# Minibinder design against a J domain-containing protein

The target was a J domain-containing protein from Bilateria, possibly a single domain of it.

Target sequence: MERAQRLSKASTRRDYFKILGLTRGANKKDVLKAYRKLAAEYHPDRFTSEAEKREAEKKFIDITAAKEVLTDQGTSKMANI

Starting 83-residue minibinder: MEKSVEERKEILRRKLAKAKEKYERLMEEYQRRARREEEEEEGDGGGDGDDDIIDLIDNLFDAIIRYAWRINRLQRKLERLES

Co-folded model of the target and the binder:
């Protein structure tokens, strides 16, 4: 099994809005604004312990995936980096 | 023959230095654009180039955060080799 176990696709999209703290139907500008705020909060410099950094990195990966899917930015290309 | 531990450390240090340089250049560009945007809003409130400016700043911000995490991963790899 590669990448984030493939689950129910409909459930996955609704989880993306929840990951960003948004309601379903939020527009692209709202998604980007929420992403920026969360990404800044999960910046590695805000954490001192390695355990906190690992948790923050997991959150960053989640919010980045949510932003890319909800804004339709061709996520497979960006995920390969 | 596989690379030695010291060779792998040197490669990681070079990658880390380059990633830190790129991060700082991205931060400088982001901050410069943020200051310029504030000055223009003050004067004219010009939202006419809105989509292009949003895309540029969003791309810079995304790159900044991705490089911050790249630096963190490289530092962690280096620490494992030094221990």
């Amino acid at each position: 099994m590669e990448r984030a176990q493939r689950l129910s696709k409909a459930s996955t999209r609704r989880d993306y809005f929840k990951i960003l703290g948004l309601t379903r139907g939020a527009n692209k500008k709202d998604v980007l604004k929420a992403y920026r705020k969360l990404a800044a909060e999960y910046h590695p410099d805000r954490f001192t312990s390695e355990a906190e950094k690992r948790e923050a990195e997991k959150k960053f990966i989640d919010i980045t995936a949510a932003k890319e899917v909800l804004t339709d930015q061709g996520t497979s290309k960006m995920a390969n980096i | 023959m596989e690379k030695s531990v010291e060779e792998r450390k040197e490669i990681l240090r070079r990658k880390l230095a380059k990633a830190k340089e790129k991060y700082e250049r991205l931060m400088e560009e982001y901050q410069r654009r943020a200051r310029r945007e504030e000055e223009e809003e003050e004067g004219d409130g010009g939202g006419d180039g809105d989509d292009d400016i949003i895309d540029l700043i969003d791309n810079l911000f995304d790159a900044i955060i991705r490089y911050a995490w790249r630096i963190n991963r490289l530092q962690r790899k280096l620490e494992r080799l030094e221990s």

The site was mostly helical, running from the target's basic K28, K29 and R36, past nonpolar A39, P44 and F60, to acidic E50 and E57. All structures were modelled, so every binding effect is a prediction. Each design changed binder residues in the template, the best design so far.

## F61D, R66N and R76H

F61 had packed on target R36, A39 and A40, while R66 formed a salt bridge with target E68, and R76 with E50 and E57. The variant was predicted to bind less tightly than the template. It had no reliable pose; putting a charge against the target's alanines may have contributed.

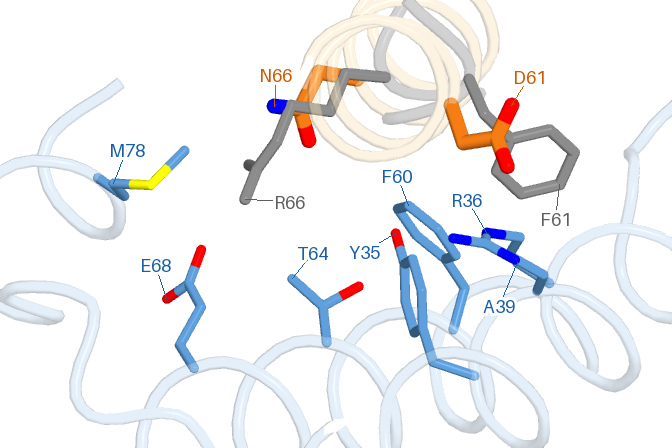
F61D and R66N laid onto the template's pose near target A39 and E68, with old side chains gray, new ones orange and target residues blue. Only one of the repeated predictions is pictured each time, with dashes for its possible hydrogen bonds; the text follows the consensus of the predictions, so the two can differ.

## D58L, A68L and W69F

D58 had touched target L32 and paired with R36, and A68 lay against target H43 and P44. W69 hydrogen-bonded to the target's Y42 backbone and packed on P44, K53, A56, E57 and F60. The modelled association was weaker than the template's. Its placement was uncertain, leaving the cause unresolved.

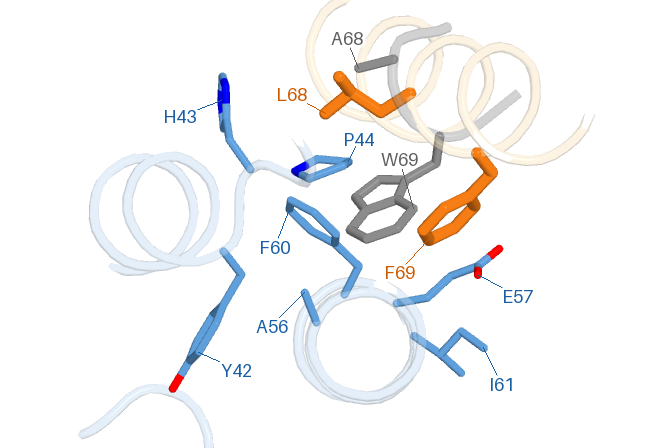
W69F and A68L near target H43, P44 and F60.

## D58A and R76K

D58 had contacted target L32 and R36, and R76 had bridged target E50 and E57. The computed outcome was positive for binding, and both changes entered the template. A58 retained L32, K76 retained E50, and binder N72 gained a hydrogen bond to target K53. Removing a charge beside nonpolar L32 may have helped, although salt bridges were lost and binder D62 approached the like-charged target E68.

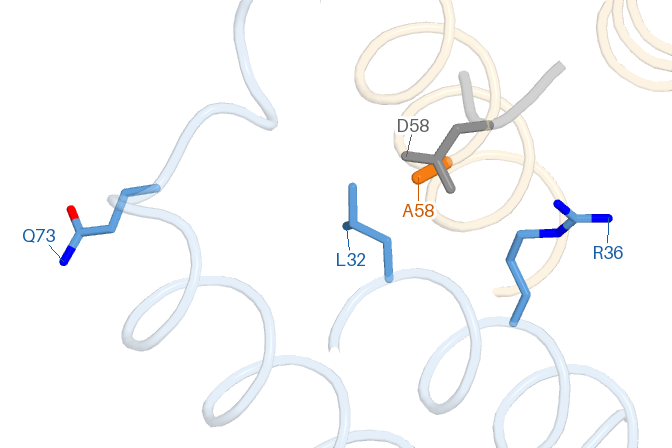
D58A near target L32 and R36.

## I57L

I57 had made no steady target contact. The mutant was expected to bind about as well as the template, and was not kept. L57 packed on target R36, perhaps offset by the loss of binder D62's salt bridge to target K67 and binder W69's packing on target F60.

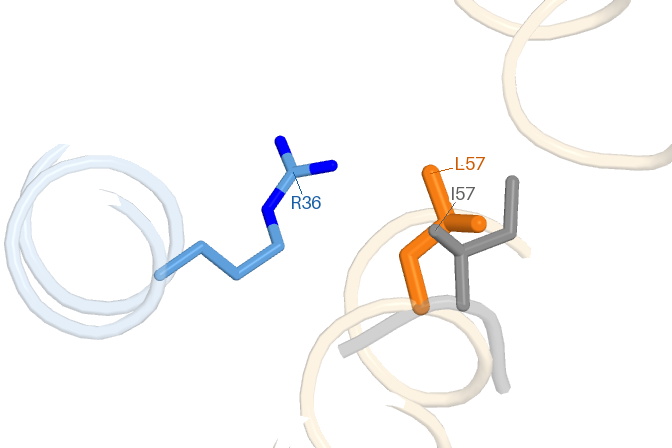
I57L beside target R36.

## Y23M and R66V

Y23 had hydrogen-bonded to target H43, and R66 had packed on target F60 and paired with E68. Predicted affinity fell sharply relative to the template. No dependable pose emerged. Neither new side chain could replace those polar interactions, a possible reason.

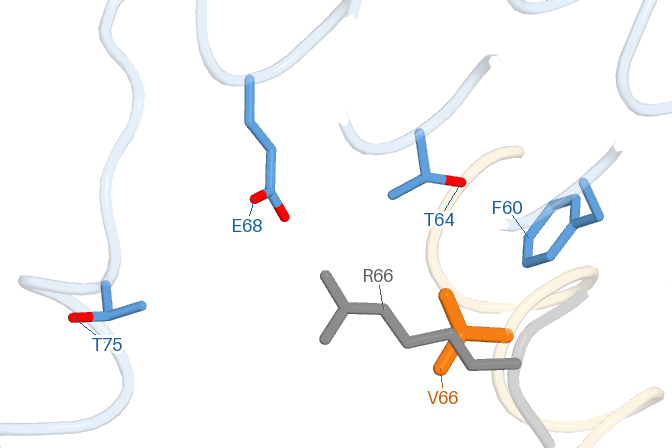
R66V near target F60 and E68.

## D55E

D55 had formed a salt bridge with target K28. Taken alone, the change was predicted to tighten binding, and it joined the template. E55 kept the bridge and also packed on target L32, so the extra methylene probably added nonpolar contact without sacrificing charge.

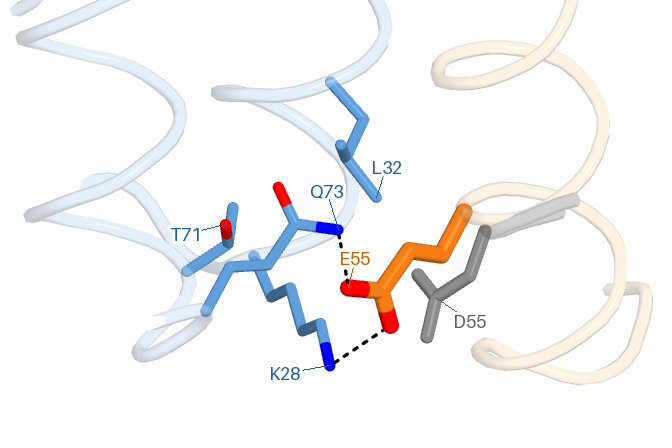
D55E near target K28 and L32.

## D48W, R66Y and A68W

D48 had grazed target K29, R66 had contacted target F60 and E68, and A68 had rested on target H43 and P44. The modelled association was far weaker than the template's. No convincing pose was found. As with A68L, extra bulk may have crowded the target, but neither change was tested alone.

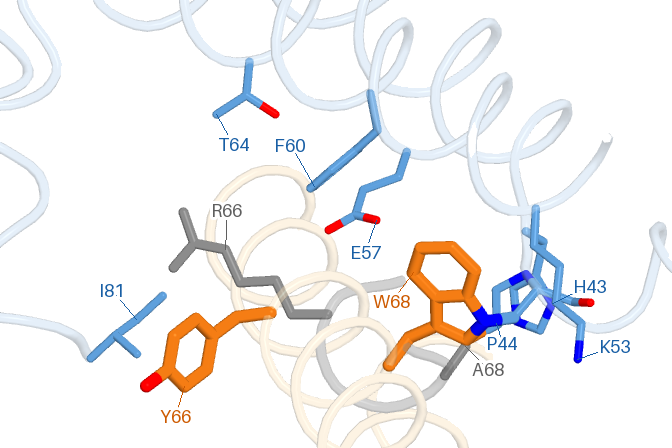
A68W and R66Y near target H43, P44 and F60.

## N72Q and R73Q

N72 had touched target P44 and hydrogen-bonded to K53, while R73 paired with target E57. The computed outcome was negative for binding. Q72 held K53 but left P44, and Q73 made a neutral hydrogen bond to E57. Losing either the proline packing or the charge pair could have been responsible.

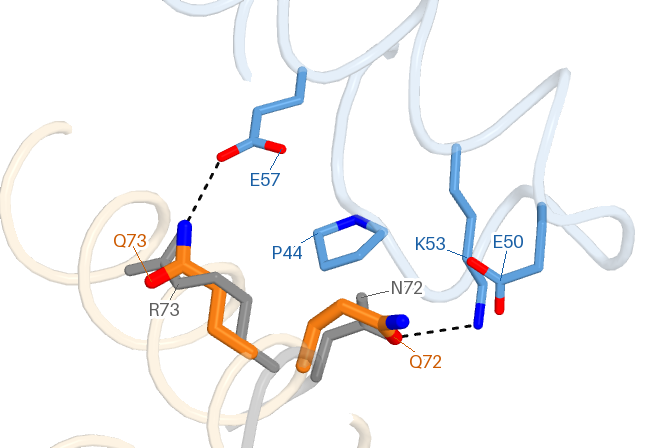
N72Q and R73Q near target P44, K53 and E57.

## Y23W, I54D and N72S

Y23 had bonded to target H43, I54 had packed on target K29 and L32, and N72 had contacted target P44 and K53. The mutant was expected to bind less avidly than the template. W23 made no steady contact, D54 only brushed its partners, and S72 kept just P44. Binder E37 and I65 lost target R36 and A39, respectively. Thinner packing and the missing H43 bond were plausible causes.

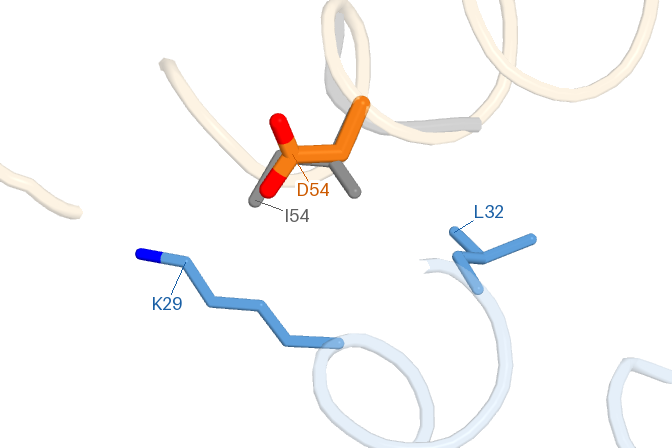
I54D near target K29 and L32.

## D48E and I54V

D48 had skimmed target K29, and I54 had lain on target K29 and L32. Predicted affinity was roughly maintained, and the template stood. E48 had no lasting contact, while V54 kept both partners, suggesting that a smaller hydrophobic residue sufficed.

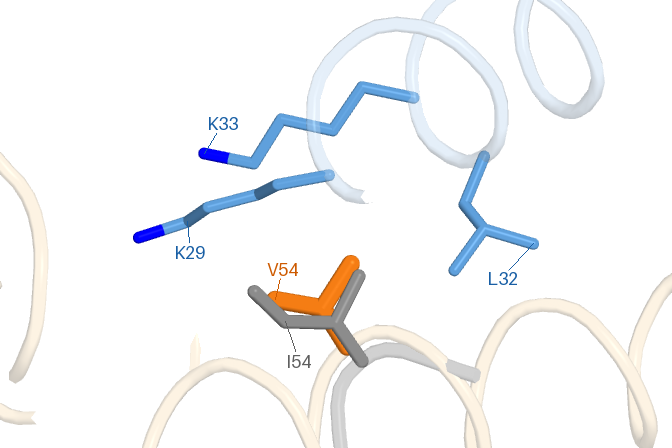
I54V near target K29, L32 and K33.

## D48G and W69Q

D48 had scarcely reached target K29, whereas W69 spanned the target patch around Y42, P44, A56 and F60. The variant was predicted to bind less tightly than the template. G48 had no steady contact, and Q69 kept only target P44 and E57. Binder A58 gained target Y35, but binder D62 and R66 lost their salt bridges. Removing the aromatic ring probably left the patch poorly covered.

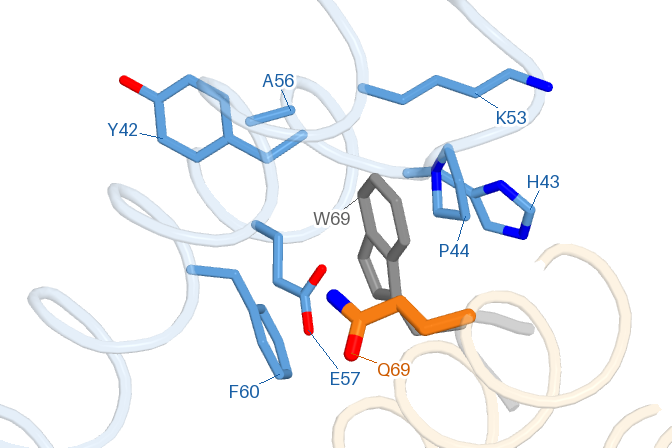
W69Q near target P44, E57 and F60.

## I54L and W69F

I54 had packed on target K29 and L32, and W69 had covered the target's P44 and F60 patch while bonding to Y42. The modelled association was stronger, and both changes were carried forward. L54 kept the same partners, and F69 held target P44, A56, E57 and F60 without the hydrogen bond.

Binder E41 gained target K33, binder N72 bonded to target E50, binder A58 traded target L32 for Y35, and binder R66 lost its salt bridge. A better overall fit may have explained the gain. In hindsight, W69F seemed an unlikely sole cause of the earlier setback with D58L and A68L.

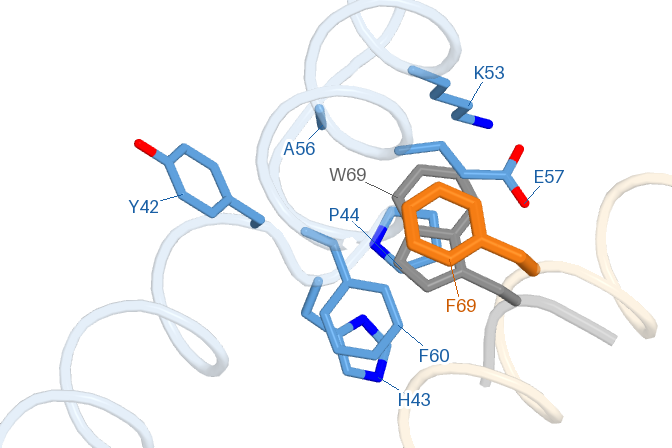
W69F near target P44, A56 and F60.

## L54E

L54 had packed on target K29 and L32. The computed outcome for this single change was negative for binding. E54 touched both but formed no salt bridge, and binder E41 lost its pairing with target K33. Despite the nearby lysines, the position seemed to prefer nonpolar packing, consistent with I54D and I54V.

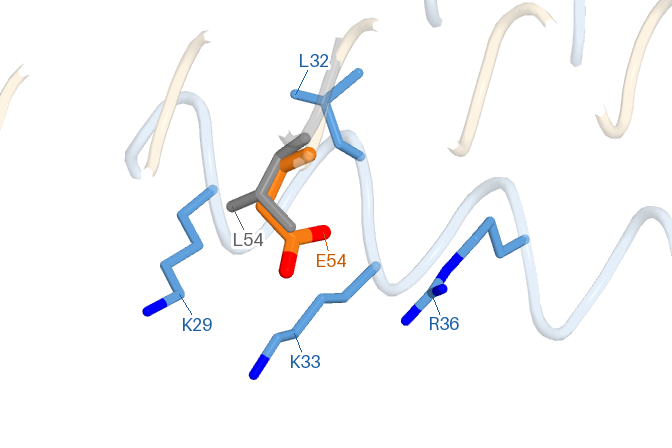
L54E near target K29, L32 and K33.

## E37T and F61W

E37 had paired with target R36, and F61 had sat on target A39 and A40. The mutant was expected to bind less avidly than the template. T37 lost steady contact, and W61 exchanged A39 for R36. The larger ring may have fitted poorly, though the changes were not separated.

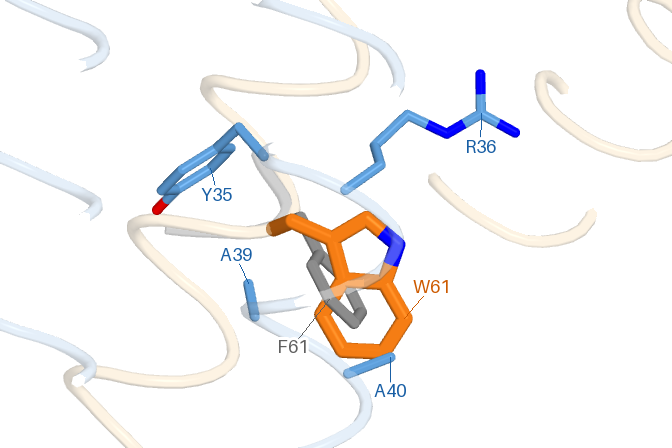
F61W near target R36, A39 and A40.

## E37L and E55L

E37 had bridged to target R36, while E55 paired with target K28 and touched L32. Predicted affinity was essentially unchanged, and neither change was adopted. L37 made no steady contact, L55 packed on target L32 and Q73, and binder E41 lost target K33. Packing may have compensated for the missing salt bridges. E37 appeared dispensable, pointing toward F61W in the preceding design.

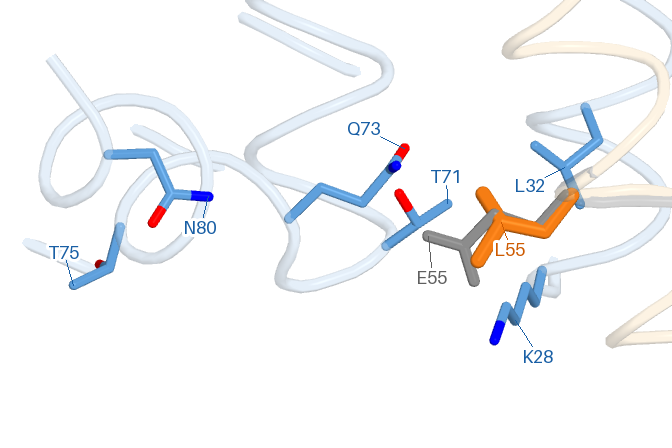
E55L near target K28, L32 and Q73.

## D62T, I65M and N72S

D62 had packed on target Y35, close to the like-charged E68. I65 had touched target H43 and F60, and N72 had bonded to target E50 and K53. The variant was predicted to bind more tightly, and became the template. T62 hydrogen-bonded to Y35, M65 kept the same partners, S72 packed on target P44, and binder D51 reached target K29. Relief of charge repulsion was a plausible contributor, but no change was isolated.

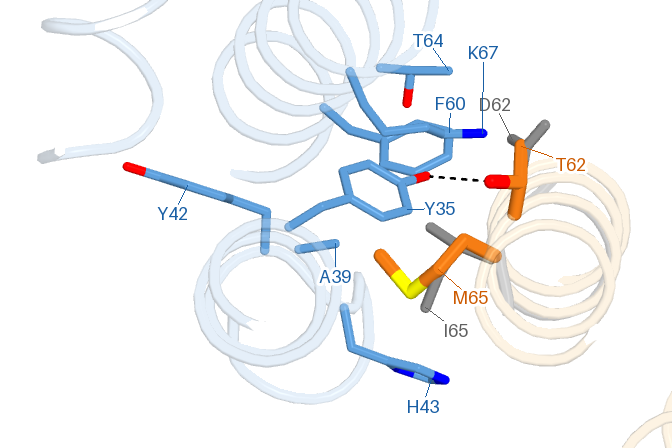
D62T and I65M near target Y35, H43 and F60.

## What the predictions favored

The best design combined I54L, D55E, D58A, D62T, I65M, W69F, N72S and R76K. It had a confidently modelled interface and was predicted to bind far better than the start.

Final sequence: MEKSVEERKEILRRKLAKAKEKYERLMEEYQRRARREEEEEEGDGGGDGDDDILELIANLFTAIMRYAFRISRLQKKLERLES

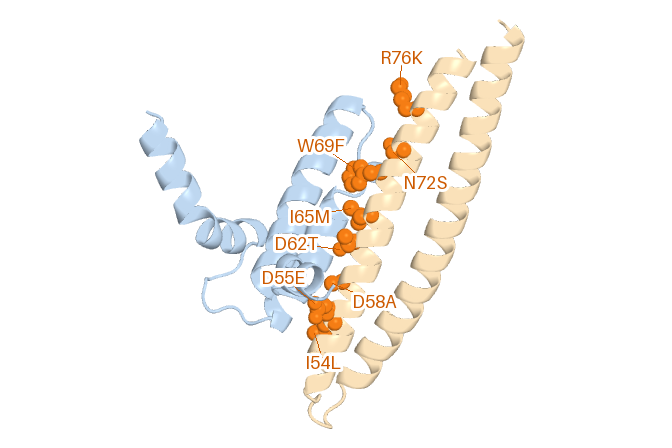
The final complex, with the target pale blue, the binder pale orange and changed side chains as orange spheres.

The binder's second helix carried most of the interface. The predictions favored a hydrophobic residue at binder position 54 against target L32, phenylalanine at 61 over target A39 and A40, and methionine at 65 with an aromatic ring at 69 around target F60. Glutamate or leucine at 55 reached target L32. Small, uncharged residues suited 58, 62, 68 and 72, though that evidence came from combined changes.

The best models also retained binder Y23 against target H43, R66 near target F60 and E68, and R73 opposite target E57. The predictions argued against acids at 54 and, less directly, against replacing F61 or R66, enlarging A68 or removing the ring at 69.